Student: The target is an AAA+ ATPase domain-containing protein from Actinomycetes, possibly just one domain of it, and the binder is a 64-residue minibinder.

Target sequence: MTGHVIILTGPPGAGKSTLAAHLARRHGKGVHLHTDDFWHYIVSGAIPPYDPAADVQNHTVMEVIAGAAFTYAFGGFTTVIDGIVGPWMLHHFRTTTAQPPEPTVHYVVLRPHRDIALQRARARTAPSALIDEAPILSMWDQFSDLGEFDNHVLDTSEESEERSARRVAEAISSDRFRLPRTE

Starting design: MKDKDLSPKEQFEKHFKAAKQFLPPSEQVFMVSRFKEALENGNYKFIDPGTLKGFEEILKKFLK

Modelled complex:
């Protein structure tokens, strides 16, 4: 009855949005949440997210995303969270104990080979002063060291979208990438 | 090259001024989290010294 919450993250070029849409559509009741949209709902007083002053704002937005995902999951929707979510934000998904049975939360990091991620990211990109090779590779490199979550990585370099979706679905069924709760 | 003529704060501002127009919010958040981690742990694997110093100067203004 209660759906899963699936955090599907990874560097630019990982194919997060395409796979998230595919995964959500495989379920009779599925939701695809785009994390970046949630910053756009702030129509007054927004602070650029890279600004050190935005810390409270950014944690507020992440808390809203987690709340939306859990609310859908309690409604029986499997909810795929599509976006860049680092380890520092995972606590928003780990401490909710308000209603049993709680939805399971899975943290899945898509990380194709570095050169493949770069090529895929550049193929999507409109002309931009900041969309050169270095920033894309820098973000990939930052996803190469996630500490205790390094074992949450799925290499999708040589796969079709359908095969990747099957591998993620299997990983969810087996709790391979389950994010344990803090009690 | 041109960045050598800039102060640390100016180097940070140059790199991230255009970034806020083009980078998605979640990438910006991820980068800031890494910068804070670098300041706390001394792990400079992911950030050049000039940019990190500029970030630190800005961060100190907002923490106090």

How does the binder sit?

Tutor: The structures and binding outcomes here all come from computation, and none is a measurement. The binder's second helix makes most of the contacts, with S26 hydrogen-bonded to target D36 and F30 nestled among target I84, G86, W88, M139, Q142 and F143. Its first helix leans on target Y50, and its third covers target P52 and A53.

Student: Binder F12, in the first helix, rests against target Y50. What is the predicted effect of F12Y on affinity?

Tutor: Predicted affinity increases. Tyrosine keeps the ring and adds a hydroxyl, and the new residue hydrogen-bonds to the backbone of target Y50, which probably explains the gain. This variant becomes the running best.

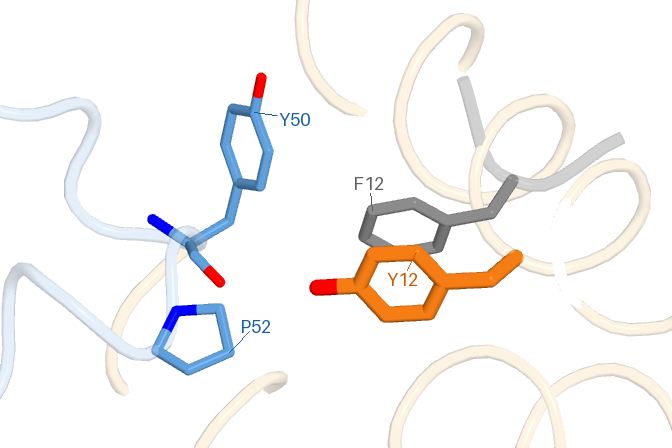
F12Y beside target Y50 and P52, with the old side chain gray, the new one orange and target residues blue. Throughout, dashed lines are the polar contacts of just the one model drawn; the description keeps to bonds found in a majority of the models.

Student: Binder K20 hydrogen-bonds to target Y50, E27 touches target I84 and M139, and L59 touches target P52. Might K20R+E27D+L59P be expected to bind more poorly?

Tutor: Yes, poorer binding is expected. R20 loses the hydrogen bond, and D27 puts its negative charge near target D36. Proline may distort the third helix, where positions 58, 59 and 62 all lose contact. Any of these could contribute.

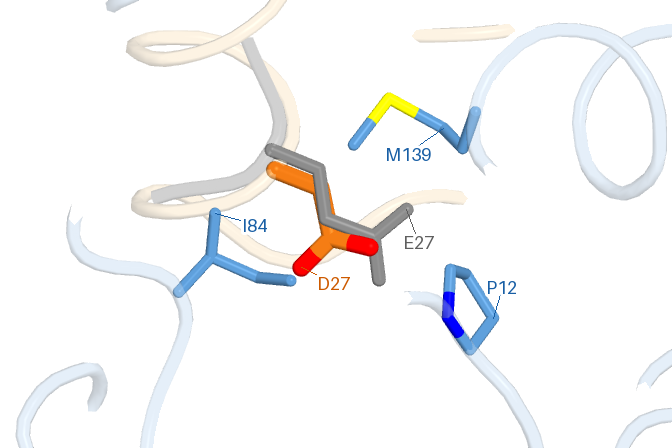
E27D with target P12, I84 and M139.

Student: F46, in a binder loop, lies against target D141, Q142 and D145. In which direction does F46S shift affinity?

Tutor: Downward; affinity likely drops sharply, and the binder has no reliable placement. Losing the ring's contacts may matter in this design, though without a trustworthy complex that is a guess.

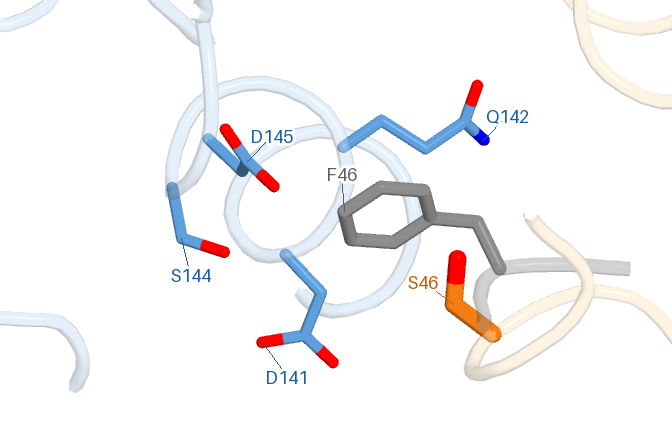
F46S, overlaid on the earlier design's position, with target D141, Q142, S144 and D145.

Student: Binder V29 touches target W39 and N58, F30 fills its pocket, and R34 lies on target W88 while hydrogen-bonding to the backbone of target Q142 and D145. Should V29A+F30R+R34E go into affinity maturation?

Tutor: No; it is predicted to undermine binding severely, and no convincing complex emerges. Placing a charge in a largely hydrophobic pocket and reversing another near target D145 are both plausible causes.

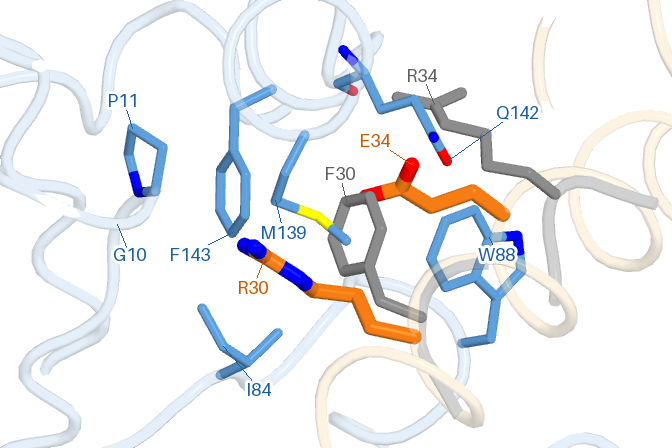
F30R and R34E, overlaid on the earlier design's position, near target I84, W88, M139, Q142 and F143.

Student: Y12R+F30M+R34K replaces the binder's tyrosine bonded to target Y50, its pocket phenylalanine and its arginine on target W88. Should it bind worse than the running best?

Tutor: Yes, far worse by prediction, with the docking left uncertain. Methionine stays hydrophobic and lysine stays positive, so ring shape or arginine's hydrogen bonding may matter, but the loss of Y12 could also be responsible.

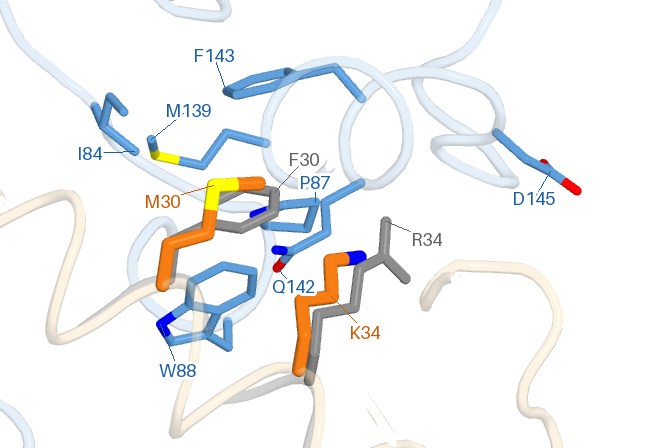
F30M and R34K near target I84, W88, M139, Q142, F143 and D145.

Student: Binder V29 touches target W39 and N58, F30 occupies the pocket, and F55 covers target P52. After V29I+F30D+F55N, does the binder attach better?

Tutor: No, it is expected to attach much less well, and its position is unresolved. Burying aspartate is usually costly, which makes F30D a suspect, although nothing separates it from the other mutations.

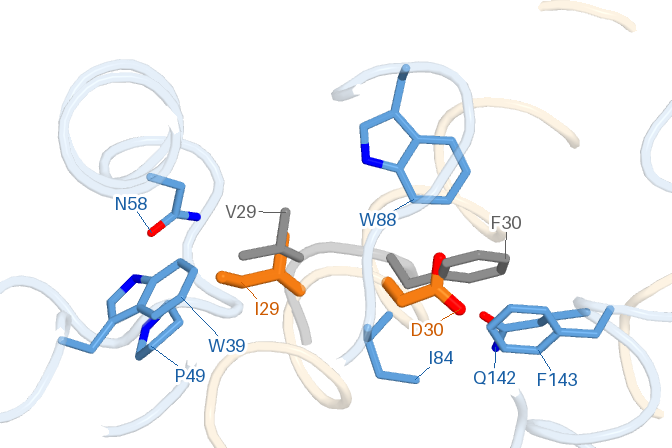
F30D and V29I near target W39, N58, I84, W88 and F143.

Student: Binder S26 hydrogen-bonds to target D36 and the backbone of target I84, V32 touches target Y50, and K36 forms a salt bridge with target D55. How does S26K+V32L+K36R affect affinity?

Tutor: Computed affinity decreases greatly, with no dependable binding arrangement. All three side chains grow, so crowding is possible, especially where the small serine sits.

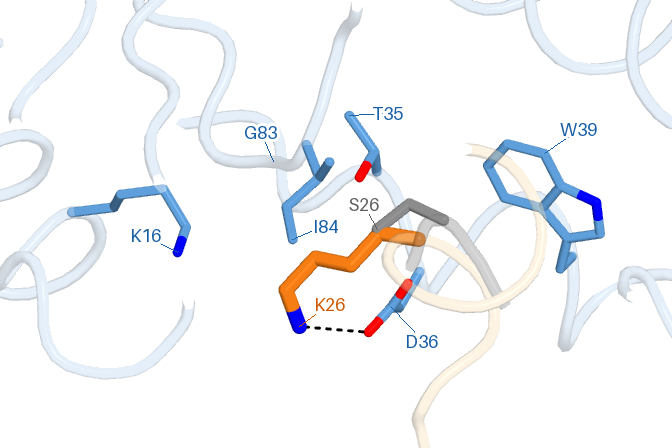
S26K near target K16, T35, D36, W39, G83 and I84.

Student: Binder V32 sits against target Y50. Might V32Q alone be expected to bind more poorly?

Tutor: Yes, much poorer binding is expected, and the binder finds no settled position. In this design, glutamine apparently cannot replace valine's compact hydrophobic contact.

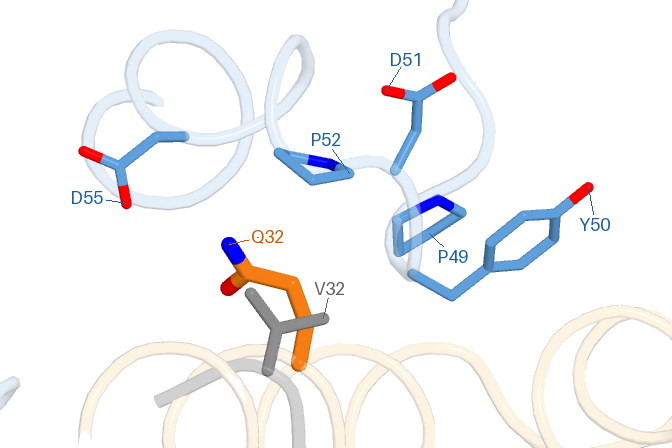
V32Q near target P49, Y50, D51, P52 and D55.

Student: Binder V32, L59 and F62 touch target Y50, P52 and A53, respectively. Which way does V32L+L59Y+F62Q shift affinity?

Tutor: Downward; affinity likely falls a long way. Yet L32 reaches target Y50, D51 and P52, Y59 still meets target P52, and Q62 hydrogen-bonds to the backbone of target A53. Binder Q28 loses its hydrogen bond to target Y50, but the contacts hardly explain so large a drop.

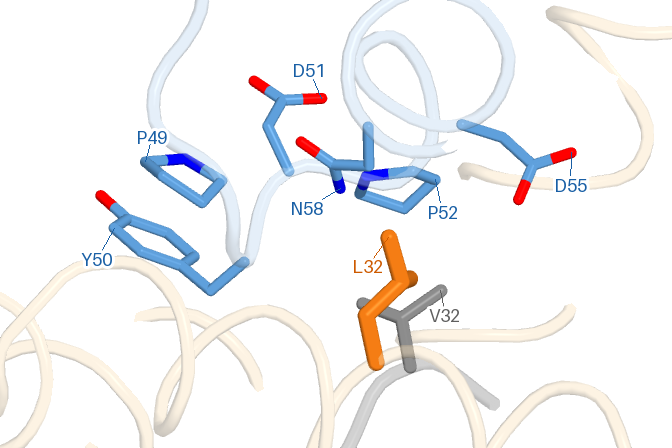
V32L with target Y50, D51, P52 and their neighbors.

Student: Binder F16 touches target Y50, A18 makes no lasting contact, and V29 touches target W39 and N58. Should F16V+A18F+V29A go into affinity maturation?

Tutor: Yes; it seems to boost predicted binding, and it becomes the running best. V16 and A29 keep their partners, while F18 reaches target P135 and I136. Binder H15 also meets target P135, and K14 forms a salt bridge with target D132. This wider footprint may outweigh the hydrogen bonds lost from Y12 to target Y50 and from S26 to target I84, though no mutation can take sole credit.

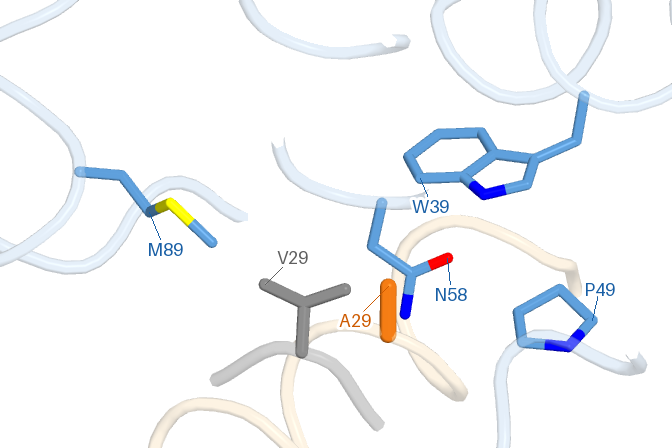
V29A with target W39, P49, N58 and M89.

Student: Binder P24 touches target D36, P25 touches target D36, W39 and H40, and I47 grazes target Q142. Should P24S+P25L+I47L bind worse than the running best?

Tutor: Yes, it is predicted to be worse. L25 adds a backbone hydrogen bond to target D36 and reaches target P49, but S24 only brushes target D36, and L47 changes little. The first helix loses its links from K14 to target D132 and from H15 to target P135, perhaps offsetting the local gains.

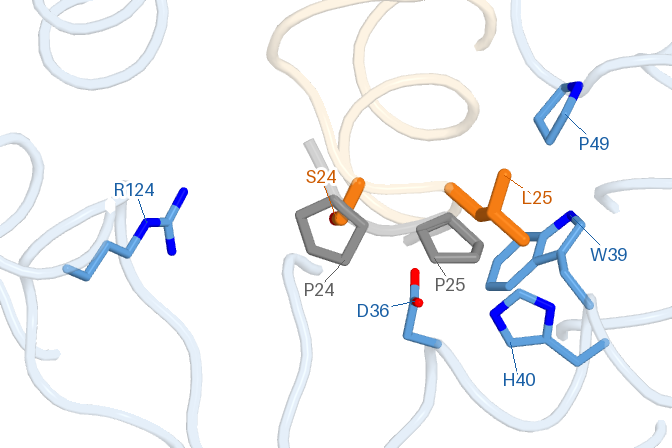
P25L and P24S with target D36, W39, H40, P49 and R124.

Student: Binder H15 touches target P135, F22 touches target T125, A126 and I131, and P25 sits by target W39. After H15A+F22E+P25L, does the binder attach better?

Tutor: No, it should attach far less well in the model. L25 makes the same new contacts, but A15 loses touch and E22 keeps only target I131. Binder F18 leaves target I136, and the K14 salt bridge goes. A loosened first helix is a reasonable explanation.

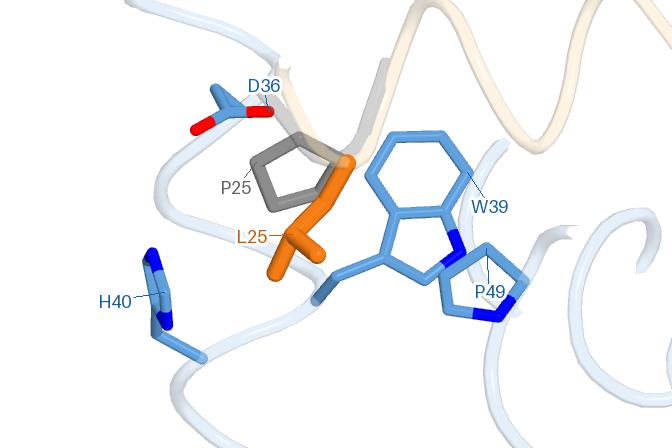
P25L with target D36, W39, H40 and P49.

Student: Binder A19 skims target Y50, M31 lies against it, and E37 touches target W88. What does A19L+M31L+E37M do to affinity?

Tutor: Predicted affinity decreases steeply. L19 makes no consistent contact, L31 turns to target M139 and Q142, and M37 stays on target W88. Binder K14 and H15 again lose their partners, so the added bulk at 19 may displace the first helix.

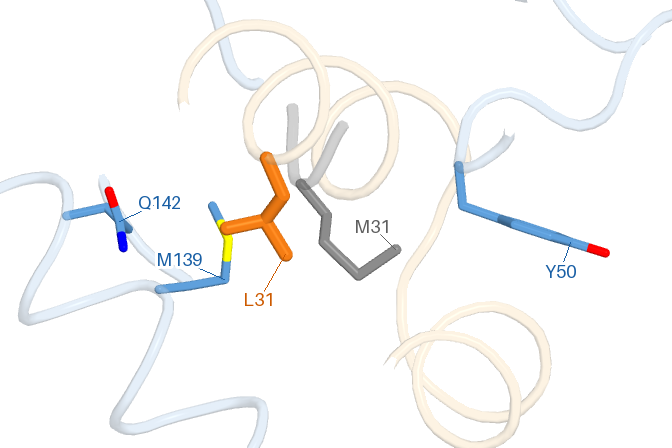
M31L with target Y50, M139 and Q142.

Student: Binder K14 pairs with target D132, K20 touches target Y50, and F62 touches target A53. Might K14E+K20R+F62L be expected to bind more poorly?

Tutor: Yes, weaker binding is expected. R20 keeps its contact and L62 touches target P52 as well as A53, but E14 lets go. Reversing the charge opposite an aspartate is the likeliest cause, though it is not tested alone.

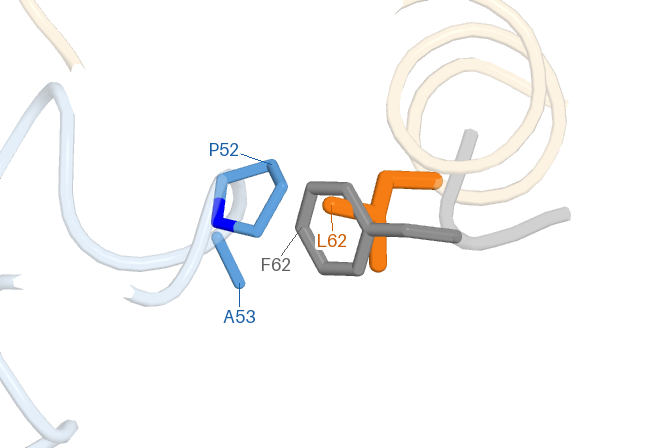
F62L with target P52 and A53.

Student: Binder P25 touches target D36, W39 and H40, and V32 touches target Y50. F46 lies along target D141, Q142 and D145, its backbone bonded to target S138. Which way does P25L+V32Q+F46G shift affinity?

Tutor: Upward; affinity likely rises, making this the running best. L25, unlike proline, has a backbone NH to offer target D36, and it reaches target P49. Q32 hydrogen-bonds to target D55 and N58, G46 keeps the bond to target S138, and Y12 regains its bond to target Y50.

Context evidently matters, since V32Q alone, F46S and both earlier P25L variants fare badly. Perhaps the wider footprint makes the ring at 46 dispensable and helps position Q32, but the contributions cannot be separated.

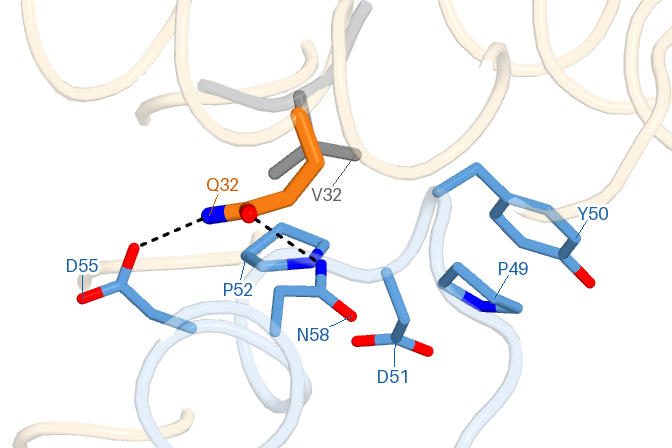
V32Q with target Y50, D55, N58 and their neighbors.

Student: Binder K14 pairs with target D132, F18 touches target I131, P135 and I136, and F55 covers target P52. Should K14Y+F18W+F55S go into affinity maturation?

Tutor: No; it seems to undermine predicted binding badly. Y14 trades the salt bridge for a hydrogen bond, W18 loses target I131, and S55 falls out of contact. Both outer helices probably grip less well.

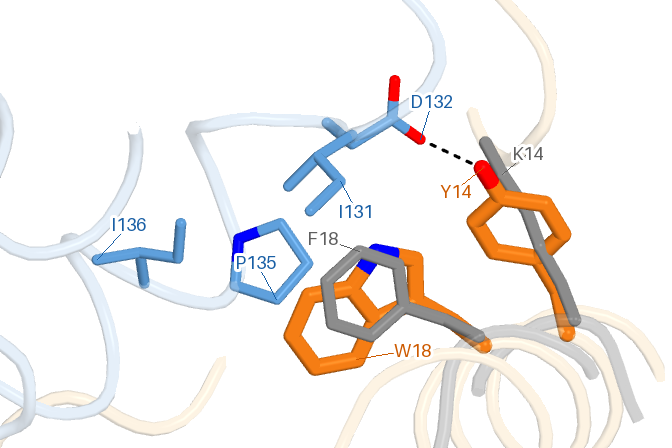
F18W and K14Y with target I131, D132, P135 and I136.

Student: Binder F18 lies on the target's I131, P135 and I136 patch, F30 fills the pocket, and G46 bonds to target S138. Should F18Y+F30Y+G46Y bind worse than the running best?

Tutor: Yes, far worse by prediction. Y30 stays in the pocket and hydrogen-bonds to target Q142, and Y46 bonds to target S144. However, Y18 leaves its patch and the K14 salt bridge breaks. A hydroxyl may suit that hydrophobic patch poorly.

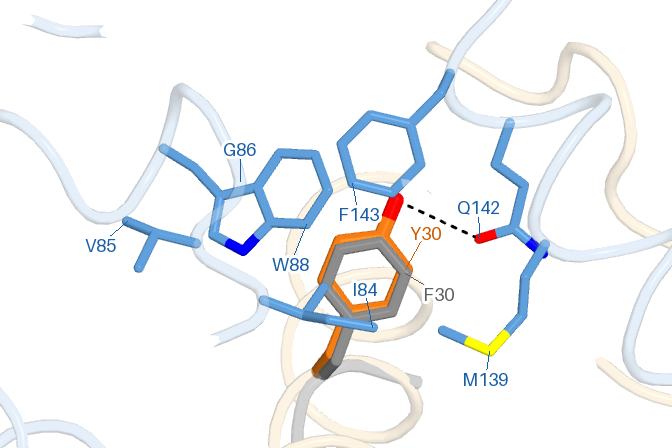
F30Y with target I84, W88, M139, Q142, F143 and their neighbors.

Student: Binder S26 hydrogen-bonds to target D36 through both side chain and backbone, and touches target W39. After S26K alone, does the binder attach better?

Tutor: No, it is predicted to attach much less well, although K26 keeps the backbone bond and forms a salt bridge with target D36. Lysine extends toward target G83 and I84, while binder A19, L23 and A29 lose contacts. It probably wedges the surfaces apart, which would also fit the earlier variant containing S26K.

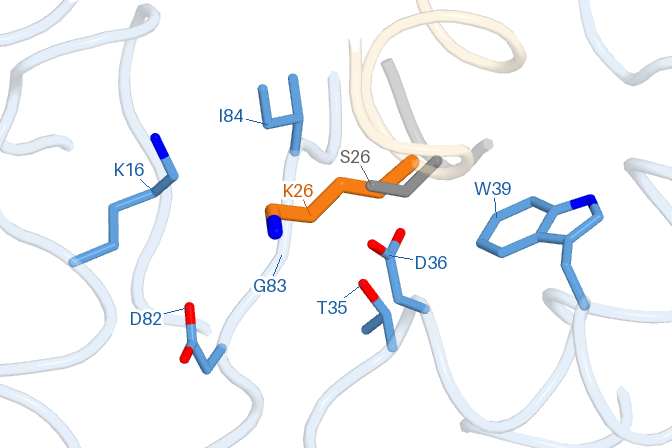
S26K with target D36, W39, G83, I84 and their neighbors.

Student: Which design is best overall?

Tutor: The one carrying F12Y+F16V+A18F+P25L+V29A+V32Q+F46G. It is predicted to bind far better than the start, with a confidently modelled interface.

Final design: MKDKDLSPKEQYEKHVKFAKQFLPLSEQAFMQSRFKEALENGNYKGIDPGTLKGFEEILKKFLK

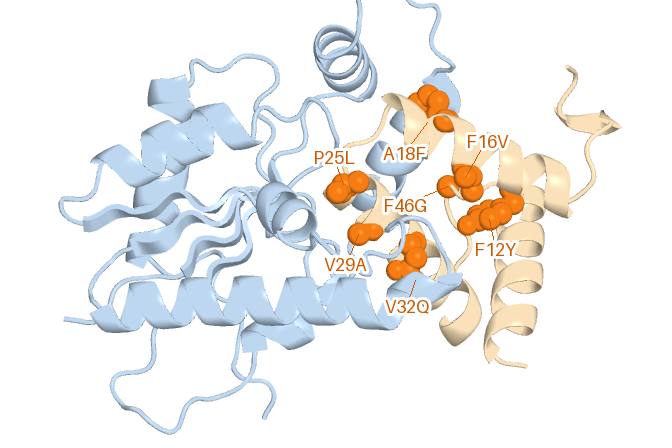
The final complex, with the target pale blue, the binder pale orange and side chains that differ from the start as orange spheres.

Student: What does this target want from a binder?

Tutor: The predictions favor a second helix with small, hydrogen-bonding S26 at target D36, F30 in the hydrophobic pocket, and R34 at target W88 and Q142. In the first helix, they favor Y12 bonding to target Y50, positive K14 opposite target D132, and F18 on target I131, P135 and I136. Hydrophobic third-helix residues cover target P52 and A53. L25, Q32 and G46 are favored as a set, so they may not transfer singly.

The predictions argue against lysine at 26 and, in the earlier design, against V32Q or F46S alone. Less certainly, because these changes come in groups, they discourage replacing F30 or F18, an acid at 14, small polar residues at 55, and proline in the third helix.